Side-chain swaps in a minibinder against 4a-hydroxytetrahydrobiopterin dehydratase

The target was 4a-hydroxytetrahydrobiopterin dehydratase from a Betaproteobacteria bacterium.

Target sequence: MTANLKQSIDPNVFVDRLQAALSSMEIHNQAWRIRDTGTMIERHFHFADFRSGFAFMAHMALFSEHLDHHPSWTQDYKNLLITLQTHDLGGLSELDLQWAVEAERLFCTNTR

Starting binder sequence: DEEEEDMSEEEAFREFKEIVKEVKRNYPRLAEQGYDPSWLAGMSERKIERAFKRVWKQFRRRR

All structures and effects reported here were computed by modelling the complex, and none was measured.

Ala12Val/Phe16Gln/Val20Tyr/Phe59Gln made the starting design, the initial template, a far poorer predicted binder. Binder Phe16 had rested against target Ala58 and Leu62, Val20 against Leu62, and Phe59 against Phe50, Phe54, Met57 and Gln75. The variant could not be placed reliably on the target. Replacing both aromatic rings with polar amides probably deprived this hydrophobic surface of suitable partners, although the enlargements at 12 and 20 may have contributed.

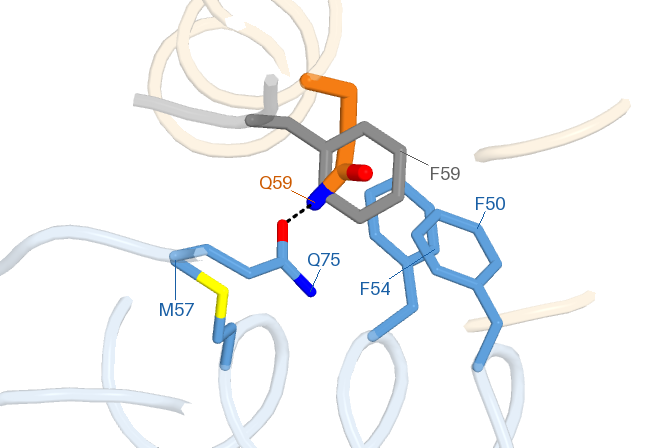
Phe59Gln beside target Phe50, Phe54, Met57 and Gln75, with the old side chain gray, the new one orange and the target's residues blue. Dashes in these pictures mark polar contacts in a single prediction; the text follows the consensus of the predictions, so the two can differ.

Phe16Ala/Val23Ile/Arg54Met/Arg60Tyr was predicted to weaken binding. In the binder's second helix, Ile23 reached target His59, but Ala16 no longer met Ala58 or Leu62. In the fourth helix, Met54 lay against target His70 and Trp73 without arginine's salt bridge to Glu65, and position 60 lost its backbone hydrogen bond to Gln75. Any of these losses could have been responsible.

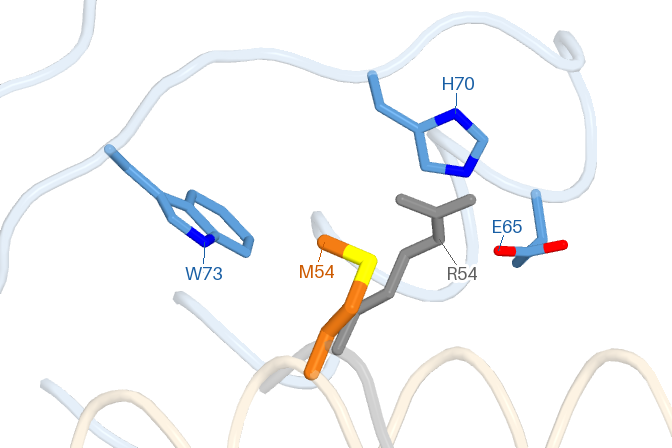
Arg54Met with target Glu65, His70 and Trp73.

With Glu3Arg/Met43Trp/Arg54Glu/Val55Leu, predicted binding was weaker, and no dependable arrangement of the complex emerged. Binder Met43 had fitted against target Leu62, Glu65 and His66, and Val55 against Phe54, Met57 and Trp73. Larger side chains may have crowded these sites, but the swaps could not be judged separately.

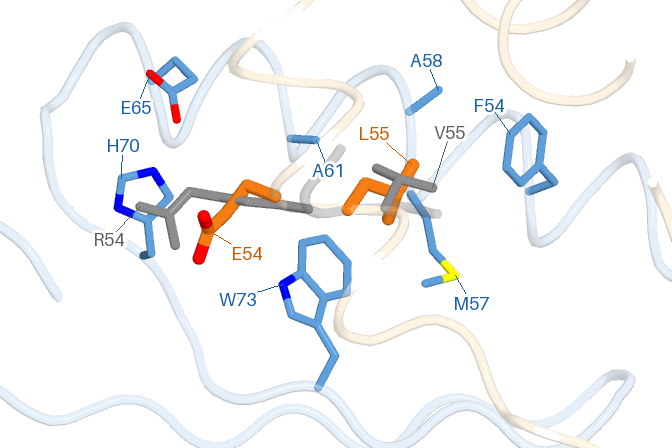
Val55Leu and Arg54Glu with target Phe54, Met57, Ala58, Ala61, Glu65, His70 and Trp73.

Lys47Asn gave a poorer predicted binder. The lysine, in the fourth helix, had only grazed target Glu65, and the asparagine only grazed Leu62. Elsewhere, binder Glu15 and Val20 lost their contacts and Arg54 its hydrogen bond to target His70. A positive charge near Glu65 may have helped, though the local contacts explained little.

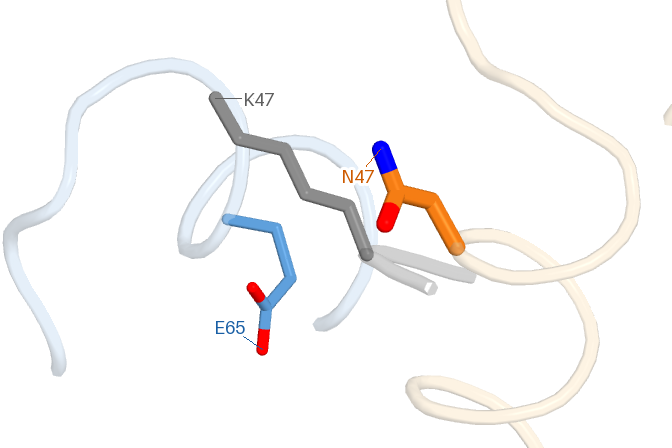
Lys47Asn with target Glu65.

Glu4Trp/Glu5Met was predicted to strengthen binding, and this variant became the template. In the first helix, Glu4 had leaned on target Tyr77, whereas Trp4 lay against Phe50, Arg51 and Phe54. Met5 made no lasting contact. The broad indole ring, well suited to covering exposed phenylalanines, was therefore the likelier source of the gain, although it was not tested alone.

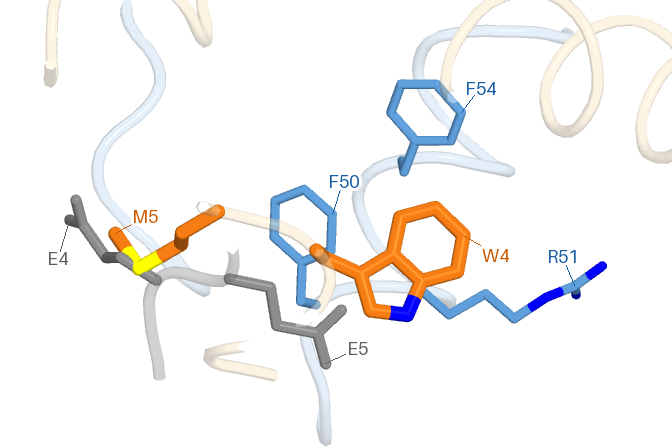
Glu4Trp/Glu5Met with target Phe50, Arg51 and Phe54, the old binder superimposed on the new pose.

Trp4Ile/Ile19Glu/Val20Met/Met43Ile was expected to be a weaker binder than the new template. Ile4 kept target Phe50 and Phe54 but not Arg51, and Ile43 kept Leu62 but not His66, while Met20 still met Leu62. Binder Ile19 had covered target Phe54, Ala55 and Ala58, whereas Glu19 merely brushed Ala55. A carboxylate was plausibly a poor match for that nonpolar patch.

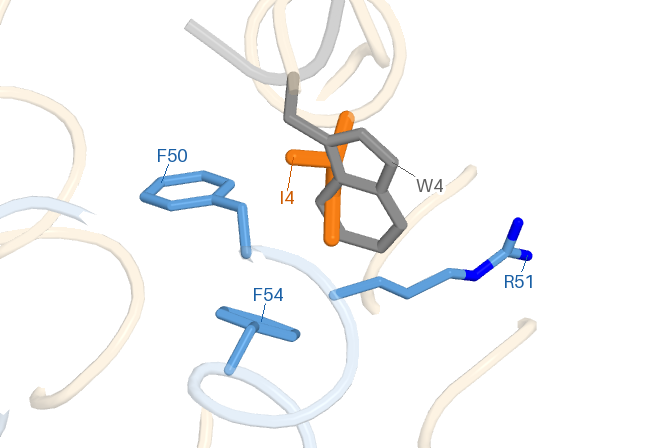
Trp4Ile with target Phe50, Arg51 and Phe54.

Predicted binding was also weaker with Ile19Gly alone. Glycine left the binder without a side chain to set against target Phe54, Ala55 and Ala58, and may also have loosened the second helix. The result suggested that hydrophobic bulk mattered here, where the target's small alanines leave room for it.

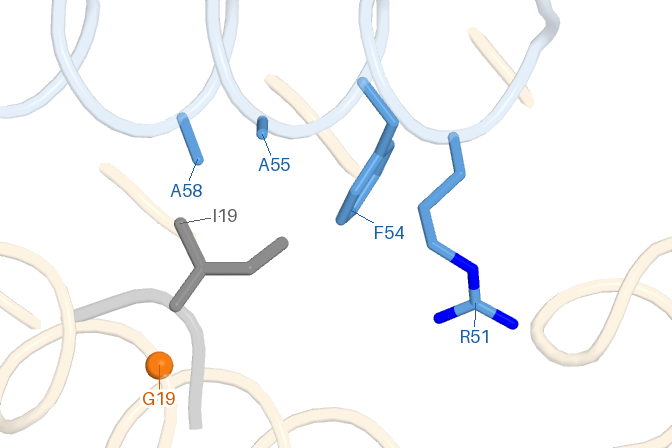
Ile19Gly with target Arg51, Phe54, Ala55 and Ala58.

Arg54Asn left predicted binding essentially unchanged, and the template was kept. The binder's arginine had formed a salt bridge with target Glu65 and rested on His70, while asparagine only skimmed Trp73. That salt bridge thus appeared dispensable, perhaps because exposed ion pairs gain little over their interactions with water.

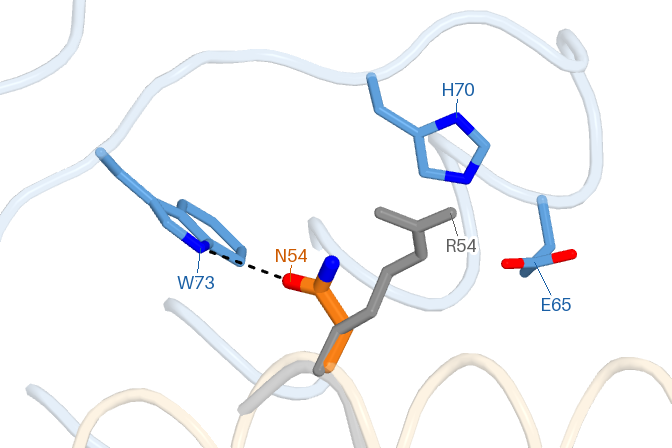
Arg54Asn with target Glu65, His70 and Trp73.

Met5Arg/Arg54Asn/Gln58Gly/Phe59Val produced a better predicted binder and was carried forward. Gln58 had lain against target Met57 and Trp73, but Gly58 formed a hydrogen bond between its backbone and that of Gln75. Asn54 now made a hydrogen bond to target Glu65 and a backbone one to Trp73. Val59 retained target Phe50 and Phe54, and Arg5 stayed clear of the interface. Smaller side chains may have let the fourth helix approach the target's strand more closely. Since Arg54Asn alone had been neutral, the gain presumably required at least one of the other swaps.

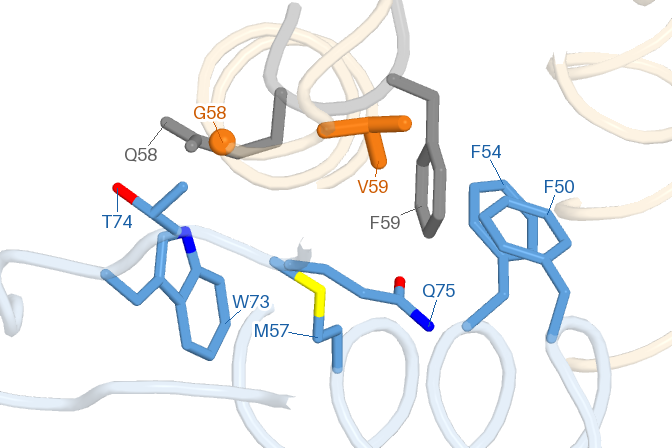
Phe59Val and Gln58Gly with target Phe50, Phe54, Met57, Trp73, Thr74 and Gln75.

Asp1Glu/Met43Arg/Val55Asn/Arg60Ile was predicted to weaken binding greatly. Arg43 only brushed target Leu62 and His66, where methionine had fitted closely. Asn55 left target Phe54 and Met57 for Ala61 and a backbone hydrogen bond to Trp73. Ile60 lacked the salt bridge to Asp76 and backbone bond to Gln75 that Arg60 made in the template, and position 1 lost a marginal contact. Polar groups at the hydrophobic positions 43 and 55 were a likely part of the cost.

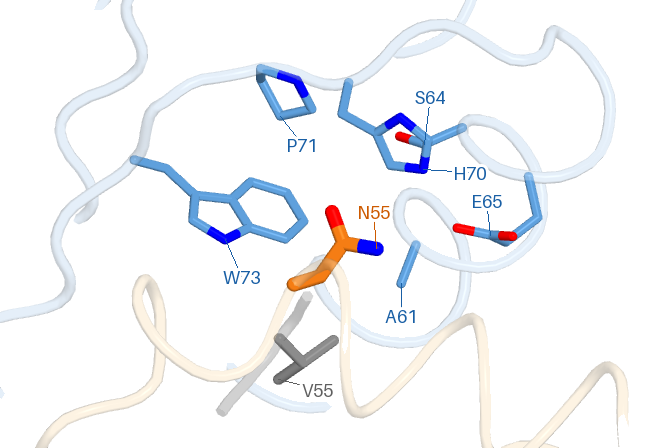
Val55Asn with target Ala61, Ser64, Glu65, His70, Pro71 and Trp73, the old binder superimposed on the new pose.

Arg50Gln made no appreciable difference to predicted binding and was not adopted. In the fourth helix, glutamine still lay against target Glu65 but could not form arginine's salt bridge, so this ion pair also seemed to contribute little.

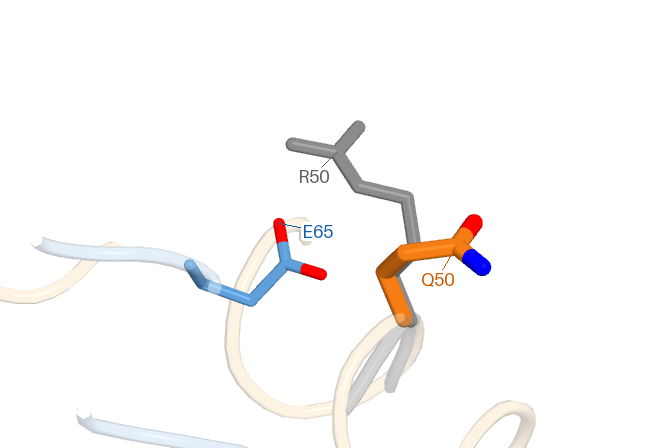
Arg50Gln with target Glu65.

Glu15Gln/Arg50Phe/Val55Ile/Arg60Gln was a much poorer predicted binder. Gln15 lost glutamate's salt bridge to target Arg51 and its contact with Phe54. Phe50 of the binder and Gln60 stayed at the interface without the salt bridges to target Glu65 and Asp76. Ile55 added target Ala58, Ala61 and Trp73 to valine's partners, so wider contact did not guarantee a better prediction. Crowding at 55 or the combined loss of ion pairs may have been the cause.

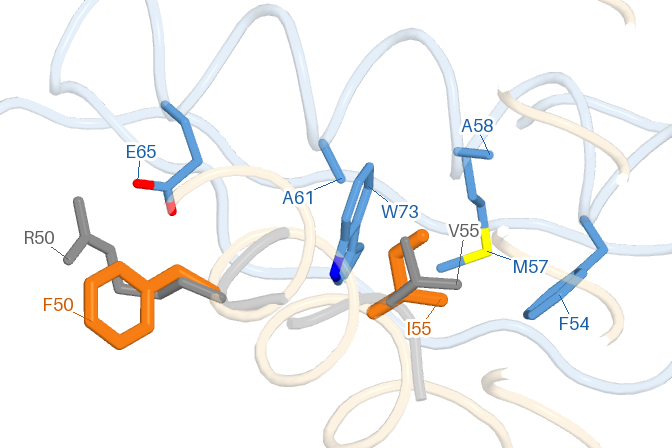
Val55Ile and Arg50Phe with target Phe54, Met57, Ala58, Ala61, Glu65 and Trp73.

Predicted binding was stronger with Leu30Tyr/Pro37Leu/Arg61Ala/Arg62Gly, which became the template. None of the original residues had touched the target consistently. Leu37, in a loop, now rested on target His59, and Tyr30 came lightly against Thr109 and Asn110. Near the binder's C-terminus, Ala61 met target Thr74 and Gly62 skimmed Thr74 to Asp76, although Arg60 lost its backbone bond to Gln75. The gain may have come from new hydrophobic contact, a less bulky tail, or both.

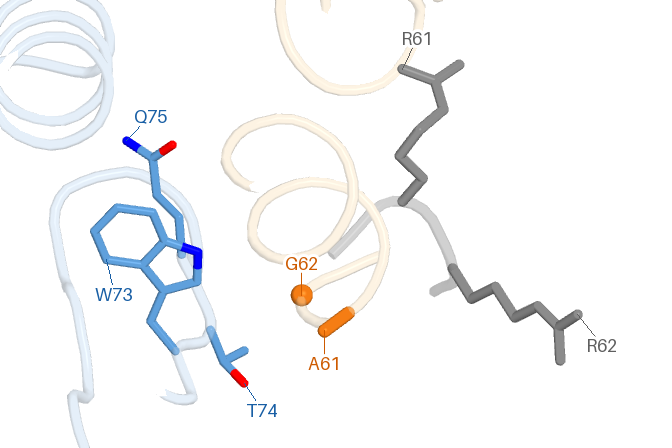
Arg61Ala and Arg62Gly with target Trp73, Thr74 and Gln75, the old binder superimposed on the new pose.

Glu15Asn/Glu22Leu left predicted binding about level, and the template stood. Both glutamates, in the second helix, had formed salt bridges with target Arg51. Asn15 only grazed Arg51 and Phe54, and Leu22 made no persistent contact, which implied that pairing with Arg51 was optional.

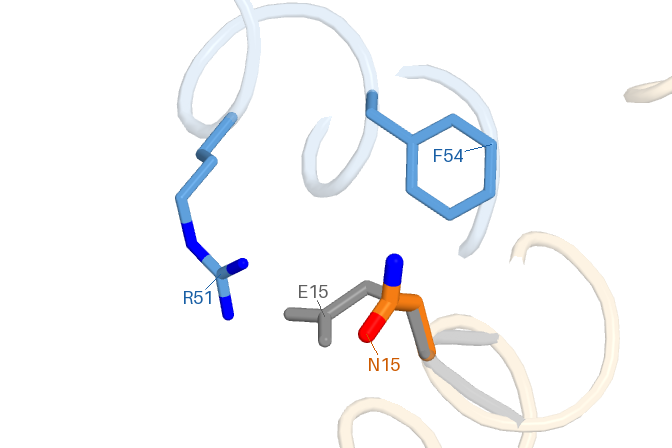
Glu15Asn with target Arg51 and Phe54.

Tyr35Ile was expected to be a stronger binder and replaced the template. This loop tyrosine had hydrogen bonded to target Glu102 and the backbone of Leu106. Isoleucine gave up those bonds, stayed against Arg105 and Leu106, and added Thr109. Binder Tyr30 also settled against target His59 and Leu106, and Arg29 bonded to the backbone of Thr109. The more compact side chain apparently let its neighbours fit better against the target's C-terminal helix.

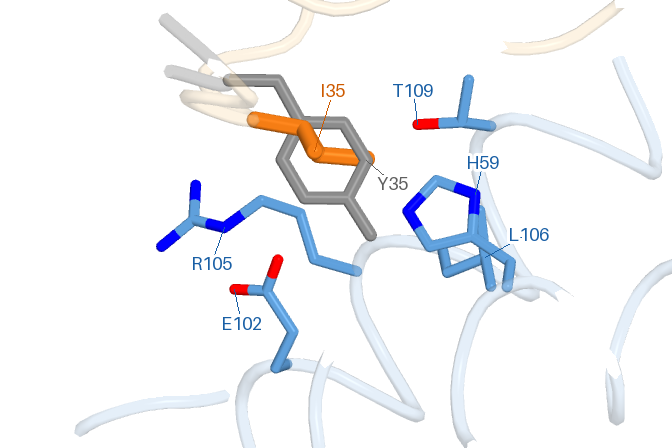
Tyr35Ile with target His59, Glu102, Arg105, Leu106 and Thr109.

Asn54Glu had no clear effect on predicted binding and was not retained. Glutamate preserved the backbone hydrogen bond to target Trp73 and added contact with His70. The tolerance of an acid near target Glu65 again suggested that charge mattered little at this position.

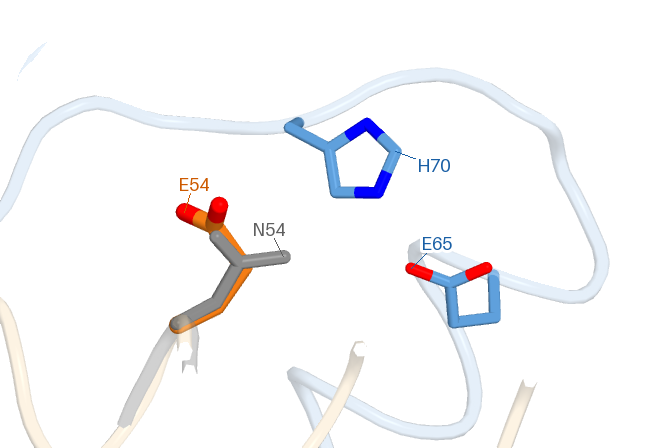
Asn54Glu with target Glu65 and His70.

The best design overall was the Tyr35Ile variant, a far better predicted binder than the start, with a confidently modelled interface. It carried Glu4Trp/Glu5Arg/Leu30Tyr/Tyr35Ile/Pro37Leu/Arg54Asn/Gln58Gly/Phe59Val/Arg61Ala/Arg62Gly.

Final binder sequence: DEEWRDMSEEEAFREFKEIVKEVKRNYPRYAEQGIDLSWLAGMSERKIERAFKNVWKGVRAGR

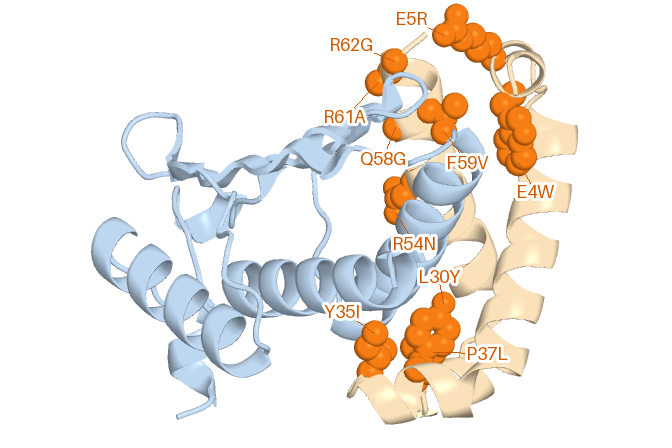
The whole final complex, with the target pale blue, the binder pale orange and the side chains that differ from the start as orange spheres.

The predictions favoured hydrophobic cover along the target helix from Phe50 to His66. Binder Trp4 and Val59 served target Phe50, while Phe16, Ile19 and Val55 surrounded Phe54. Trp39 and Met43, present from the start, covered target Leu62 and His66. Tyr30, Ile35 and Leu37 extended the interface across target His59, Leu106 and Thr109. Single swaps gave the firmest support, for a substantial nonpolar side chain at 19, isoleucine over tyrosine at 35, and lysine over asparagine at 47. Grouped swaps pointed to small residues at binder positions 58, 61 and 62, beside the target strand from Trp73 to Asp76.

The predictions argued against glycine at binder position 19 and, less directly, against polar residues at 16, 19, 43 and 55 or anything larger than valine at 55. Salt bridges to target Arg51 or Glu65 could be given up with little predicted cost, so the modelled interface seemed to depend more on close nonpolar fit than on charge pairing.